# A nanobody against a bacterial cold-shock domain

The surface this nanobody covers belongs to a bacterial protein containing a cold-shock domain (CSD). Its β-strands present aromatic and aliphatic side chains, bordered by an acidic loop and a basic loop.

Target sequence: MLTGTVHFFEKDEGYGFITPDDDGQDIFVHFSAIKTEGYKTLVEGQRVEFVVAIGKRGPQAVNVHILQ

Starting nanobody: EVQLVESGGGVVQPGGSLRLSCAASGFTFSSHFMYWYRQAAGIERELIASISGKGIKAYVDSVKGRFTISRDNSENTMYLQMNSLRAEDTGLYYCAKPRGSNRYVLIEDNEDMLVWGQGTLVTVSS

Folding the sequences together gives this model.
Amino acid sequence: MLTGTVHFFEKDEGYGFITPDDDGQDIFVHFSAIKTEGYKTLVEGQRVEFVVAIGKRGPQAVNVHILQ
Amino acid sequence: EVQLVESGGGVVQPGGSLRLSCAASGFTFSSHFMYWYRQAAGIERELIASISGKGIKAYVDSVKGRFTISRDNSENTMYLQMNSLRAEDTGLYYCAKPRGSNRYVLIEDNEDMLVWGQGTLVTVSS
């Protein structure tokens, strides 16, 4: 599991980017990757944990859990 | 100018191993995602592995557990260790990186947003 901070999330489009704590390059995230119950969006500045996988669009965050 | 040069391809039997290298120049290597693609005859290029500047790795399911991507930032070189090779792994293997800013590149729709090497041929045959 990696940790990072939501760089931005477009609520109407259902996607955004996470900046990993140890890497300055943003990772794509889709709302369907959010595993925290009741959440289908993310908010800029939100702390998350995740795994990086390859999707059809390149590297993306999966198994995203919101950290308090 | 950006240059990516692949090497290490060759002919190998099924179950064999090869190690590919990608020598990079013309940009700050340590700060970029790097990618390995492959292309079988008559098929579009397929992204198979990625590695972040600090070594965060990802693979497609078809190569996971058999291939290992790595990088040596002091030598500006990315590697692909390929083990347990199969006939379906035959193809031309390319390294690639995002052109310009890589923050918002959606690779599937924007292959022109990548810089490509010339490729190295891997043939898996008995």
């Amino acid at each position: 599991m990696l940790t990072g901070t939501v760089h931005f999330f477009e609520k109407d489009e259902g996607y955004g980017f996470i900046t990993p704590d140890d890497d300055g390059q943003d990772i794509f995230v889709h709302f369907s990757a959010i595993k925290t119950e009741g959440y289908k969006t993310l908010v800029e500045g939100q702390r998350v944990e995740f795994v990086v996988a390859i999707g059809k669009r390149g590297p993306q965050a999966v198994n995203v859990h919101i950290l308090q | 100018e950006v240059q990516l040069v692949e090497s290490g391809g060759g002919v190998v039997q099924p179950g064999g191993s090869l190690r590919l290298s990608c020598a990079a120049s013309g940009f700050t290597f340590s700060s970029h995602f790097m990618y390995w693609y492959r292309q079988a005859a008559g098929i579009e290029r397929e992204l198979i592995a990625s590695i972040s500047g600090k070594g965060i790795k990802a693979y497609v399911d078809s190569v996971k557990g058999r291939f290992t991507i790595s990088r040596d930032n002091s030598e500006n070189t990315m590697y692909l260790q390929m083990n347990s090779l199969r006939a379906e792994d035959t193809g031309l293997y390319y390294c690639a990186k995002p052109r310009g800013s890589n923050r918002y590149v959606l690779i599937e729709d924007n292959e022109d947003m990548l810089v490509w090497g010339q490729g190295t041929l891997v043939t898996v045959s008995s």

All structures and outcomes here are computed rather than measured, with each change judged by how a prediction rates the interface. Residues are numbered sequentially along each chain, without an antibody numbering scheme. Replacements are always in the binder, and each mutant is made from and compared with the reference, the best design so far.

## CDR3 and its neighbours

What happens when Tyr104Lys, Ile107Glu and Glu108Tyr rearrange the charges and rings of CDR3?

Prediction: The mutant scores below the starting design, which remains the reference. Neither is placed reliably on the target, so contacts cannot explain the difference.

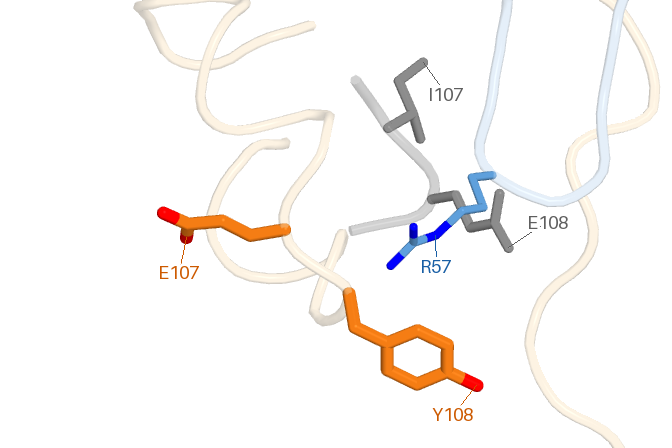
Glu108Tyr and Ile107Glu near target Arg57, with the old binder laid onto the new pose, old side chains in gray, new ones in orange and the target in blue. Throughout, dashed lines are the polar contacts of just the one model drawn; some don't hold up in repeat predictions, and the text doesn't count them.

What about Asn102Ser and Leu106Arg, in the same loop?

Prediction: This pair outperforms the start in silico and becomes the reference. A definite pose now emerges, with Ser102 hydrogen-bonded through a backbone group to target Gln25, and Arg106 lying against target Phe28 and Arg57. Arginine's flat end can stack with rings and even with another arginine, which may offset the like charges, but either replacement could be responsible.

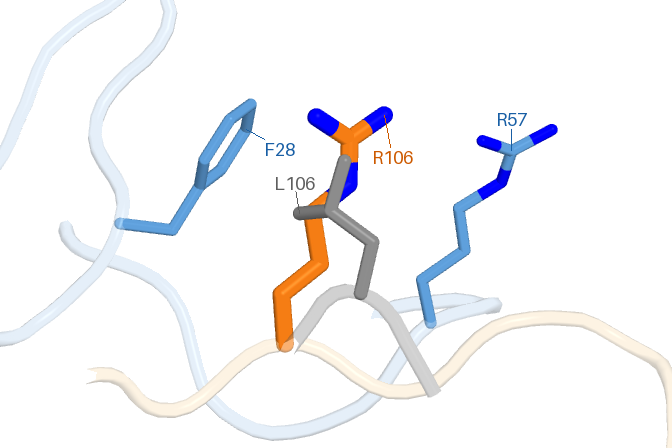
Leu106Arg beside target Phe28 and Arg57.

How do Ser31Leu in CDR1, Ser52Gly in CDR2, and Ser102Arg and Arg106Ala in CDR3 fare together?

Prediction: They bring a predicted loss and are dropped. The serines' hydrogen bonds go, from positions 31 and 102 to target Gln25 and from 52 to target Asp23. Ala106 only grazes target Arg57, and binder Arg103 loses its salt bridge to target Asp26.

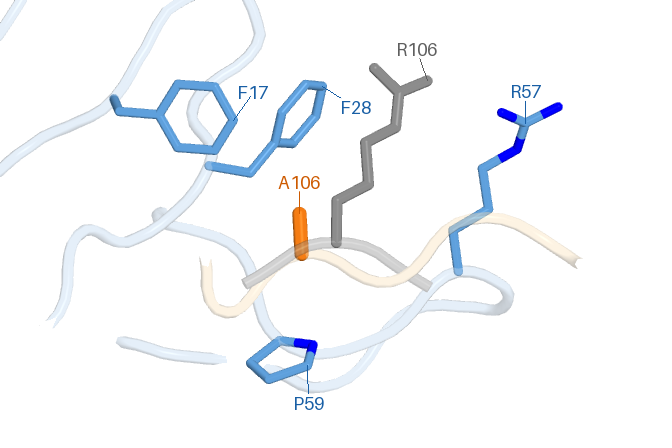
Arg106Ala among target Phe17, Phe28, Arg57 and Pro59.

What follows from Gly55Ala in CDR2 with Arg103Lys and Arg106Asp in CDR3?

Prediction: The mutant scores far below the reference, and its placement becomes uncertain. In the reference, Arg103 hydrogen-bonds to target His7 and Thr19 and holds target Asp26 by both backbone and salt bridge. Lysine keeps the charge but may be unable to sustain that network, though the other replacements could matter as much.

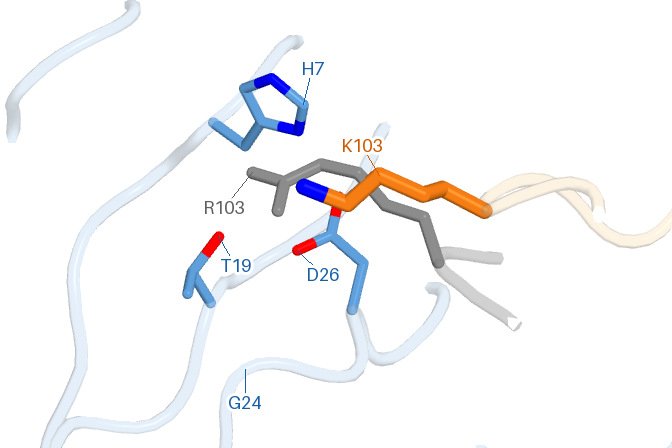
Arg103Lys with target His7, Thr19, Gly24 and Asp26.

## Along the target's strands and acidic loop

What does a single added hydroxyl, Phe33Tyr in CDR1, do?

Prediction: Predicted affinity increases, and Tyr33 is carried forward. The ring still rests on target Ile27 and Pro59, while binder Val105 gains contact with target Gln25 and Ile27. Binder Ser31 and Gly53 give up backbone hydrogen bonds to that glutamine, suggesting that improved packing outweighs them.

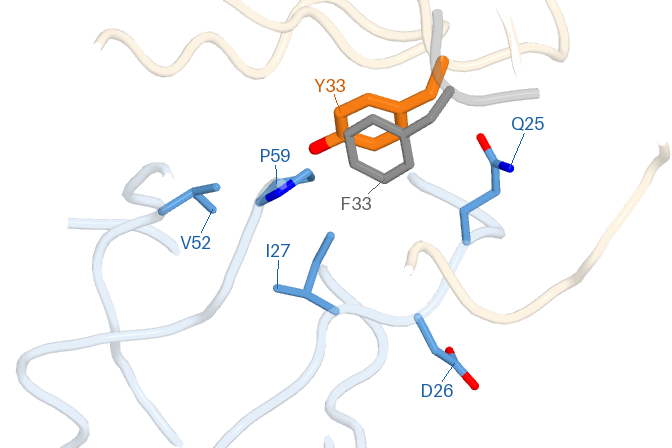
Phe33Tyr with target Gln25, Asp26, Ile27, Val52 and Pro59.

Where do Lys57Ile in CDR2 and Tyr104Arg and Glu108Pro in CDR3 leave the design?

Prediction: It scores about level with the reference, which stays. Position 57 remains marginal to target Val52. Arg104 keeps contact with target Phe8 and Phe17 but leaves His7 and Asp26, and binder Arg103 loses its hydrogen bond to that histidine. Proline removes a salt bridge to target Arg57, while binder Ile107 gains a backbone hydrogen bond there, so the trades may cancel.

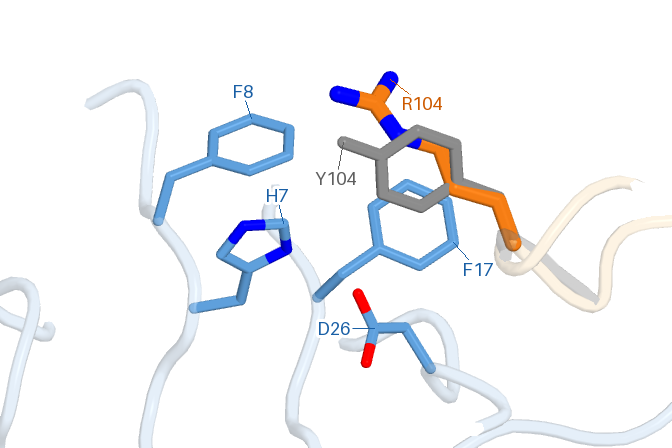
Tyr104Arg with target His7, Phe8, Phe17 and Asp26.

And Lys54Gly in CDR2, joined by Arg99Lys, Gly100Lys and Glu108Asp in CDR3?

Prediction: The result is a predicted gain, and all four enter the reference. Where Lys54 leans on target Asp23, Gly54 makes a backbone hydrogen bond to it, perhaps helped by glycine's flexibility. Asp108 preserves the salt bridge to target Arg57, to which binder Ile107 adds a backbone hydrogen bond. Positions 99 and 100 have no lasting target contact before or after, and no replacement can be credited alone.

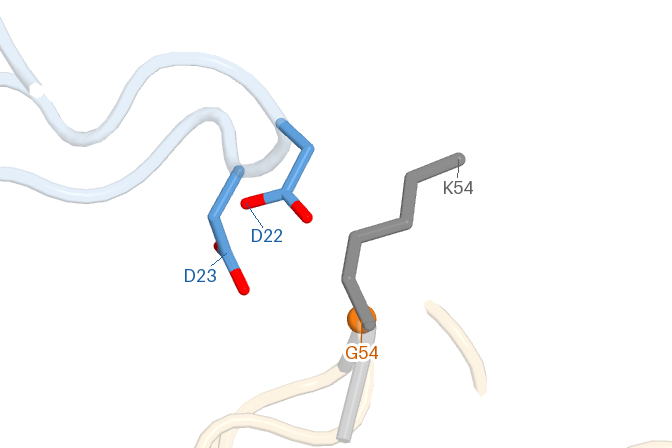
Lys54Gly beside target Asp22 and Asp23.

## The CDR3 and CDR2 contact patches

How does CDR3 respond to Arg103Glu, Val105Thr, Arg106Val and Ile107Glu?

Prediction: Predicted affinity decreases sharply, and the reference stands. Positions 103, 106 and 107 disengage, and Thr105 only skims target Phe17 and Asp26. The backbone pairing with target Asp26 and Arg57 disappears. Glu103 puts a negative charge where arginine meets that aspartate, so repulsion plausibly contributes.

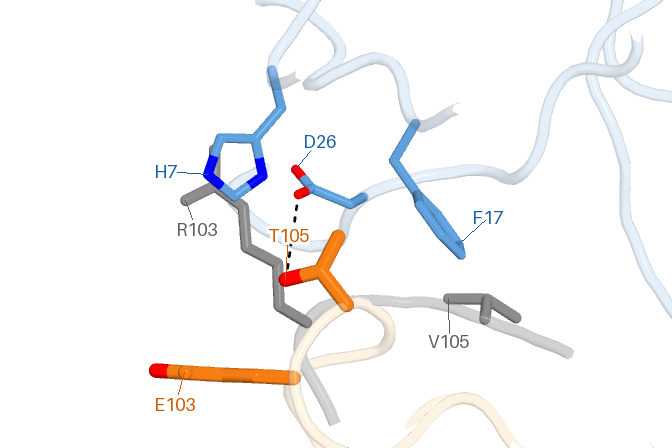
Val105Thr and Arg103Glu near target His7, Phe17 and Asp26, with the old binder laid onto the new pose.

What comes of Ile56Phe in CDR2 with Arg106Asn in CDR3?

Prediction: A large predicted loss follows, with no dependable pose. In the reference, Ile56 nestles among target Leu2, Pro20, Asp23 and Val52, while Arg106 spans target Phe17, Phe28 and Arg57. A rigid ring may crowd the first site and asparagine may be too short for the second, but the effects cannot be separated.

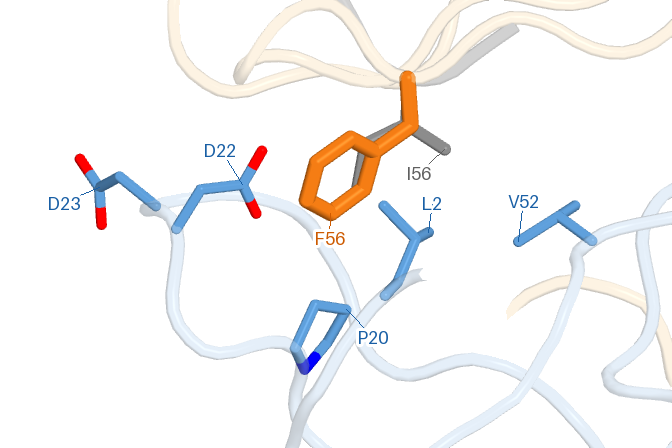
Ile56Phe among target Leu2, Pro20, Asp22, Asp23 and Val52.

What if all three loops change, through Ser31His, Ser50Met, Ser52Ala and Arg106Tyr?

Prediction: The mutant underperforms heavily in silico and is set aside. His31 stays peripheral and Met50 reaches further onto target Ile54 and Pro59, but Ala52 lacks the hydroxyl that bonds to target Asp23. Tyr106 retains only target Phe28, binder Ile107 loosens on target Arg57, and binder Tyr33 lifts off target Pro59. The methionine's packing apparently cannot compensate.

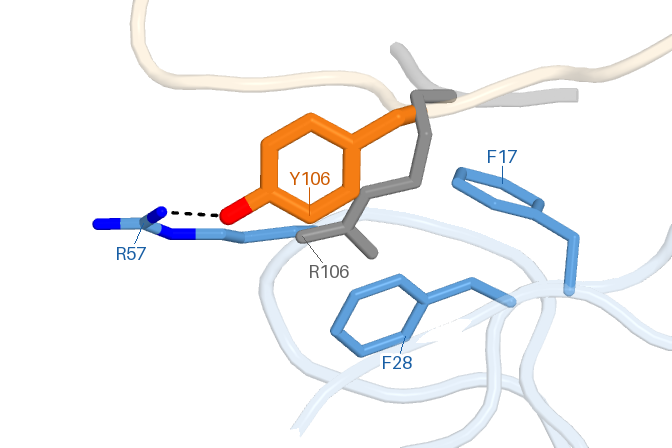
Arg106Tyr with target Phe17, Phe28 and Arg57.

## Aromatic and aliphatic faces of the target

How do Tyr104Arg, Asp108Pro and Leu114Phe, all in CDR3, compare with the reference?

Prediction: The mutant scores above it and takes its place. Arg104 keeps target Phe8 and Phe17 while releasing His7 and Asp26, Pro108 gives up the salt bridge to target Arg57, and position 114 still has no stable target contact. Binder Tyr35 now meets target Pro59, and binder Gly53 takes over from Ser102 in bonding to target Gln25. Arg104 and Pro108 came earlier in a neutral mutant, so Phe114 or the other differences in sequence may matter; the contacts do not settle it.

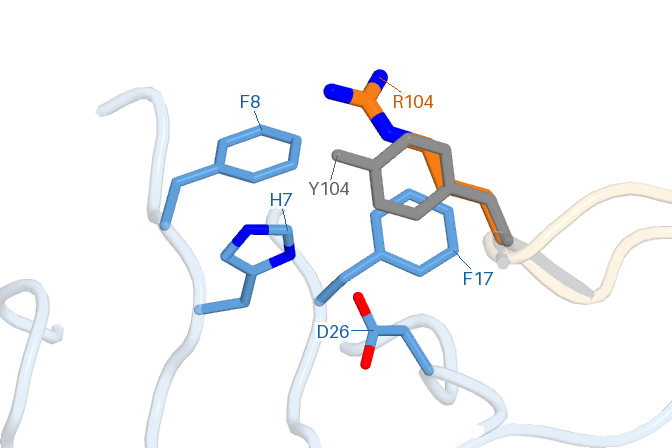
Tyr104Arg beside target His7, Phe8, Phe17 and Asp26.

What is the effect of Ser31Thr and Tyr35Trp in CDR1, Ile56Val in CDR2 and Val105Ile in CDR3?

Prediction: Modelled affinity decreases steeply, and none is kept. Thr31 gains a backbone hydrogen bond to target Gln25 and Trp35 still meets target Pro59, but Val56 loses target Asp23 and Ile105 loses target Ile27. These modest shifts hardly explain so large a drop, though the nonpolar contacts may be sensitive to shape.

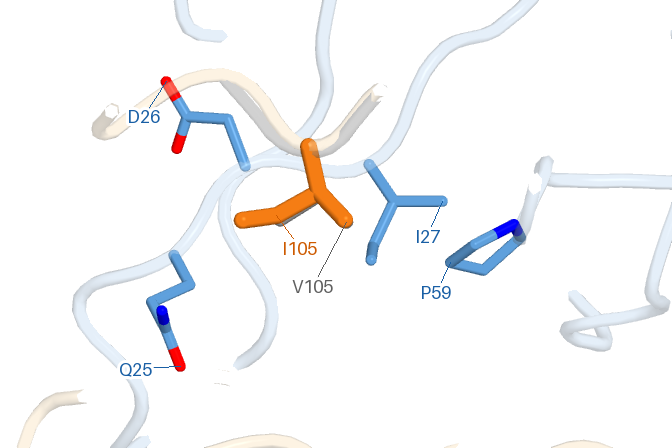
Val105Ile with target Gln25, Asp26, Ile27 and Pro59.

What does Ala58Ile in CDR2 do on its own?

Prediction: It causes a large predicted loss, so alanine stays. Ala58 sits against the target strand formed by Val52, Ala53 and Ile54, whereas the mutant cannot be placed with confidence. Isoleucine matches the strand's nonpolar chemistry, so the likely problem is bulk in a space suited to a methyl group.

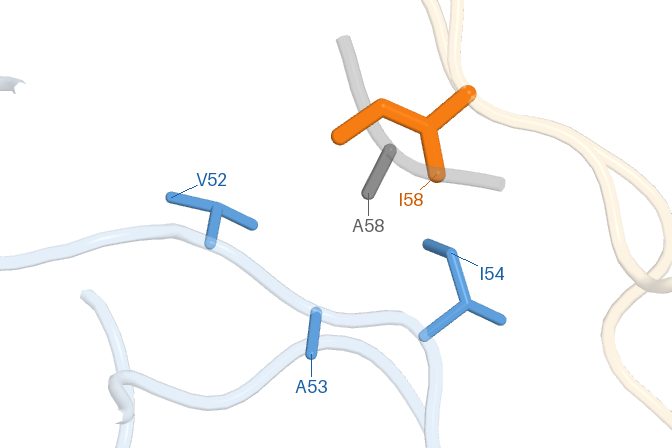
Ala58Ile against target Val52, Ala53 and Ile54.

What about Ser31Arg in CDR1 with the CDR3 reversion Arg104Tyr?

Prediction: Predicted affinity is essentially unchanged, and the reference is retained. Arg31, like serine, merely brushes target Gln25. Tyr104 keeps target Phe8 and Phe17 and regains both contact with Asp26 and a hydrogen bond to His7. Those extras seem to add little, perhaps because either side chain can cover the rings.

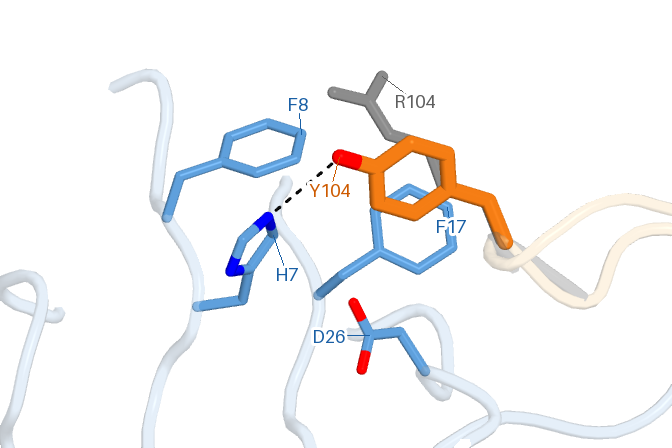
Arg104Tyr with target His7, Phe8, Phe17 and Asp26.

How do two aromatic replacements, Ala58Trp in CDR2 and Arg104Phe in CDR3, fare?

Prediction: They score far below the reference and are discarded. No trustworthy pose remains to show what becomes of the contacts with target Val52 to Ile54, or with target Phe8 and Phe17. Crowding at binder position 58 would agree with the isoleucine result, although Phe104 may contribute.

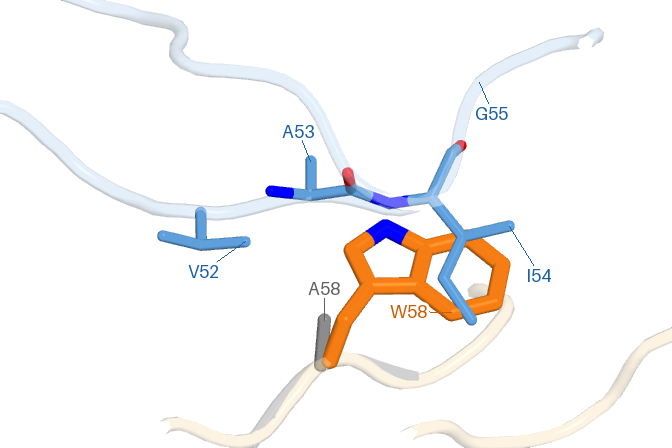
Ala58Trp near target Val52, Ala53, Ile54 and Gly55, with the mutant laid onto the reference's pose.

## The target's basic loop

What happens with Arg106Phe alone in CDR3?

Prediction: It underperforms in silico, so arginine stays. Phenylalanine leaves target Phe17 and Phe28 and scarcely reaches Arg57. That target arginine also loses a backbone hydrogen bond with binder Ile107 and a salt bridge with binder Asp109, while binder Gly53 releases target Gln25. Arg106's long reach and flat tip probably help seat the loop, despite the nearby like charge.

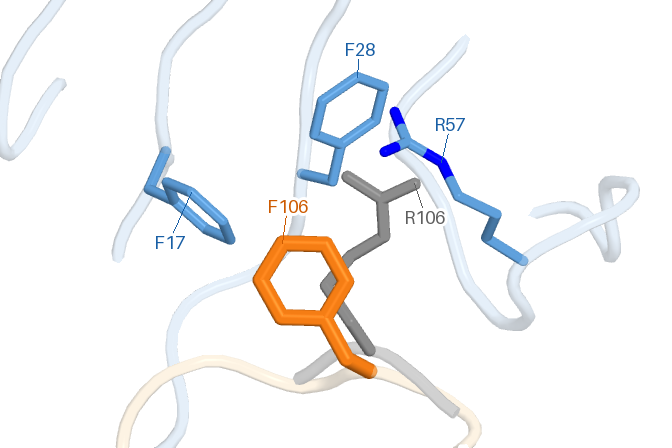
Arg106Phe with target Phe17, Phe28 and Arg57.

What do Arg104Tyr, Val105Ile and Ile107Pro do to the same loop?

Prediction: Computed affinity decreases greatly, and the reference holds. Tyr104 adds contact with target His7 and Asp26, and binder Tyr59 gains a backbone bond to target Ile54, but Ile105 again loses target Ile27. Pro107 touches target Gly58 and Pro59 without isoleucine's hydrogen bonds to Arg57. Proline has no backbone NH to donate, making it a plausible but unproven cause.

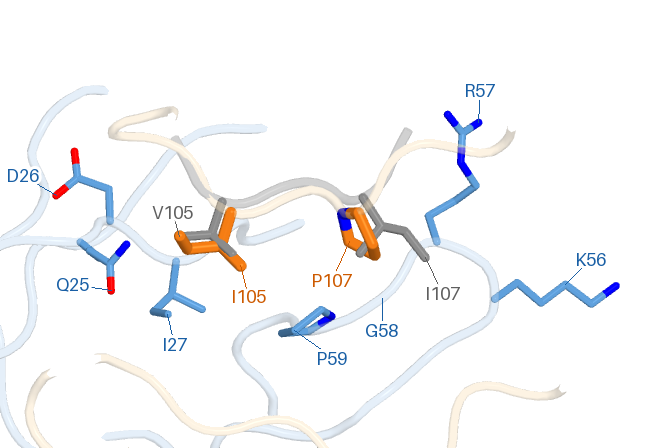
Val105Ile and Ile107Pro with target Gln25 to Ile27 and Lys56 to Pro59.

## The whole interface

The best design is the reference established by Tyr104Arg, Asp108Pro and Leu114Phe. It also carries Phe33Tyr, Lys54Gly, Arg99Lys, Gly100Lys, Asn102Ser and Leu106Arg, and it scores far above the start, with a confidently modelled interface.

Final nanobody: EVQLVESGGGVVQPGGSLRLSCAASGFTFSSHYMYWYRQAAGIERELIASISGGGIKAYVDSVKGRFTISRDNSENTMYLQMNSLRAEDTGLYYCAKPKKSSRRVRIPDNEDMFVWGQGTLVTVSS

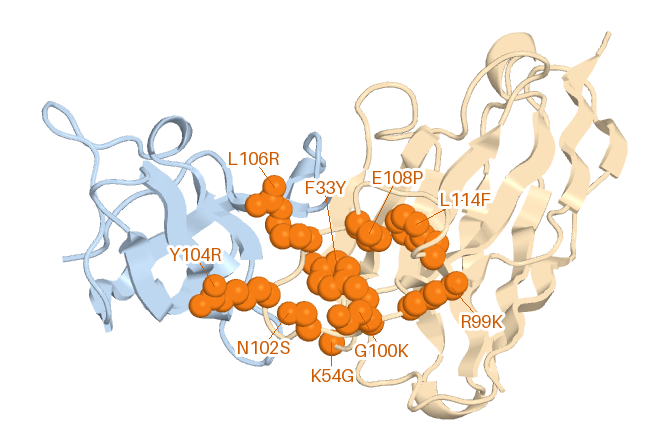
The final complex, with the target in pale blue, the binder in pale orange and side chains that differ from the start as orange spheres.

The predictions favor a CDR3 that pairs its backbone with the target, through binder Arg103 and Val105 at target Asp26 and binder Ile107 at target Arg57. Binder Arg103 and Asp109 supply the opposite charges to those two target residues. Arginine is preferred at binder position 106, across target Phe17, Phe28 and Arg57, while position 104 accepts arginine or tyrosine over target Phe8 and Phe17.

In CDR1 and CDR2, they favor Tyr33 on target Ile27 and Pro59, Ser52 and Gly54 hydrogen-bonding to target Asp23, Ile56 against target Leu2, Pro20 and Val52, and a small Ala58 on the target strand.

The clearest things to avoid in the binder are bulk at 58 and phenylalanine at 106, each tested alone. Combined mutants also argue, less directly, against other departures from Arg106, replacing Arg103 or Ile56, removing the Ser52 hydroxyl, enlarging Val105 and putting proline or glutamate at 107.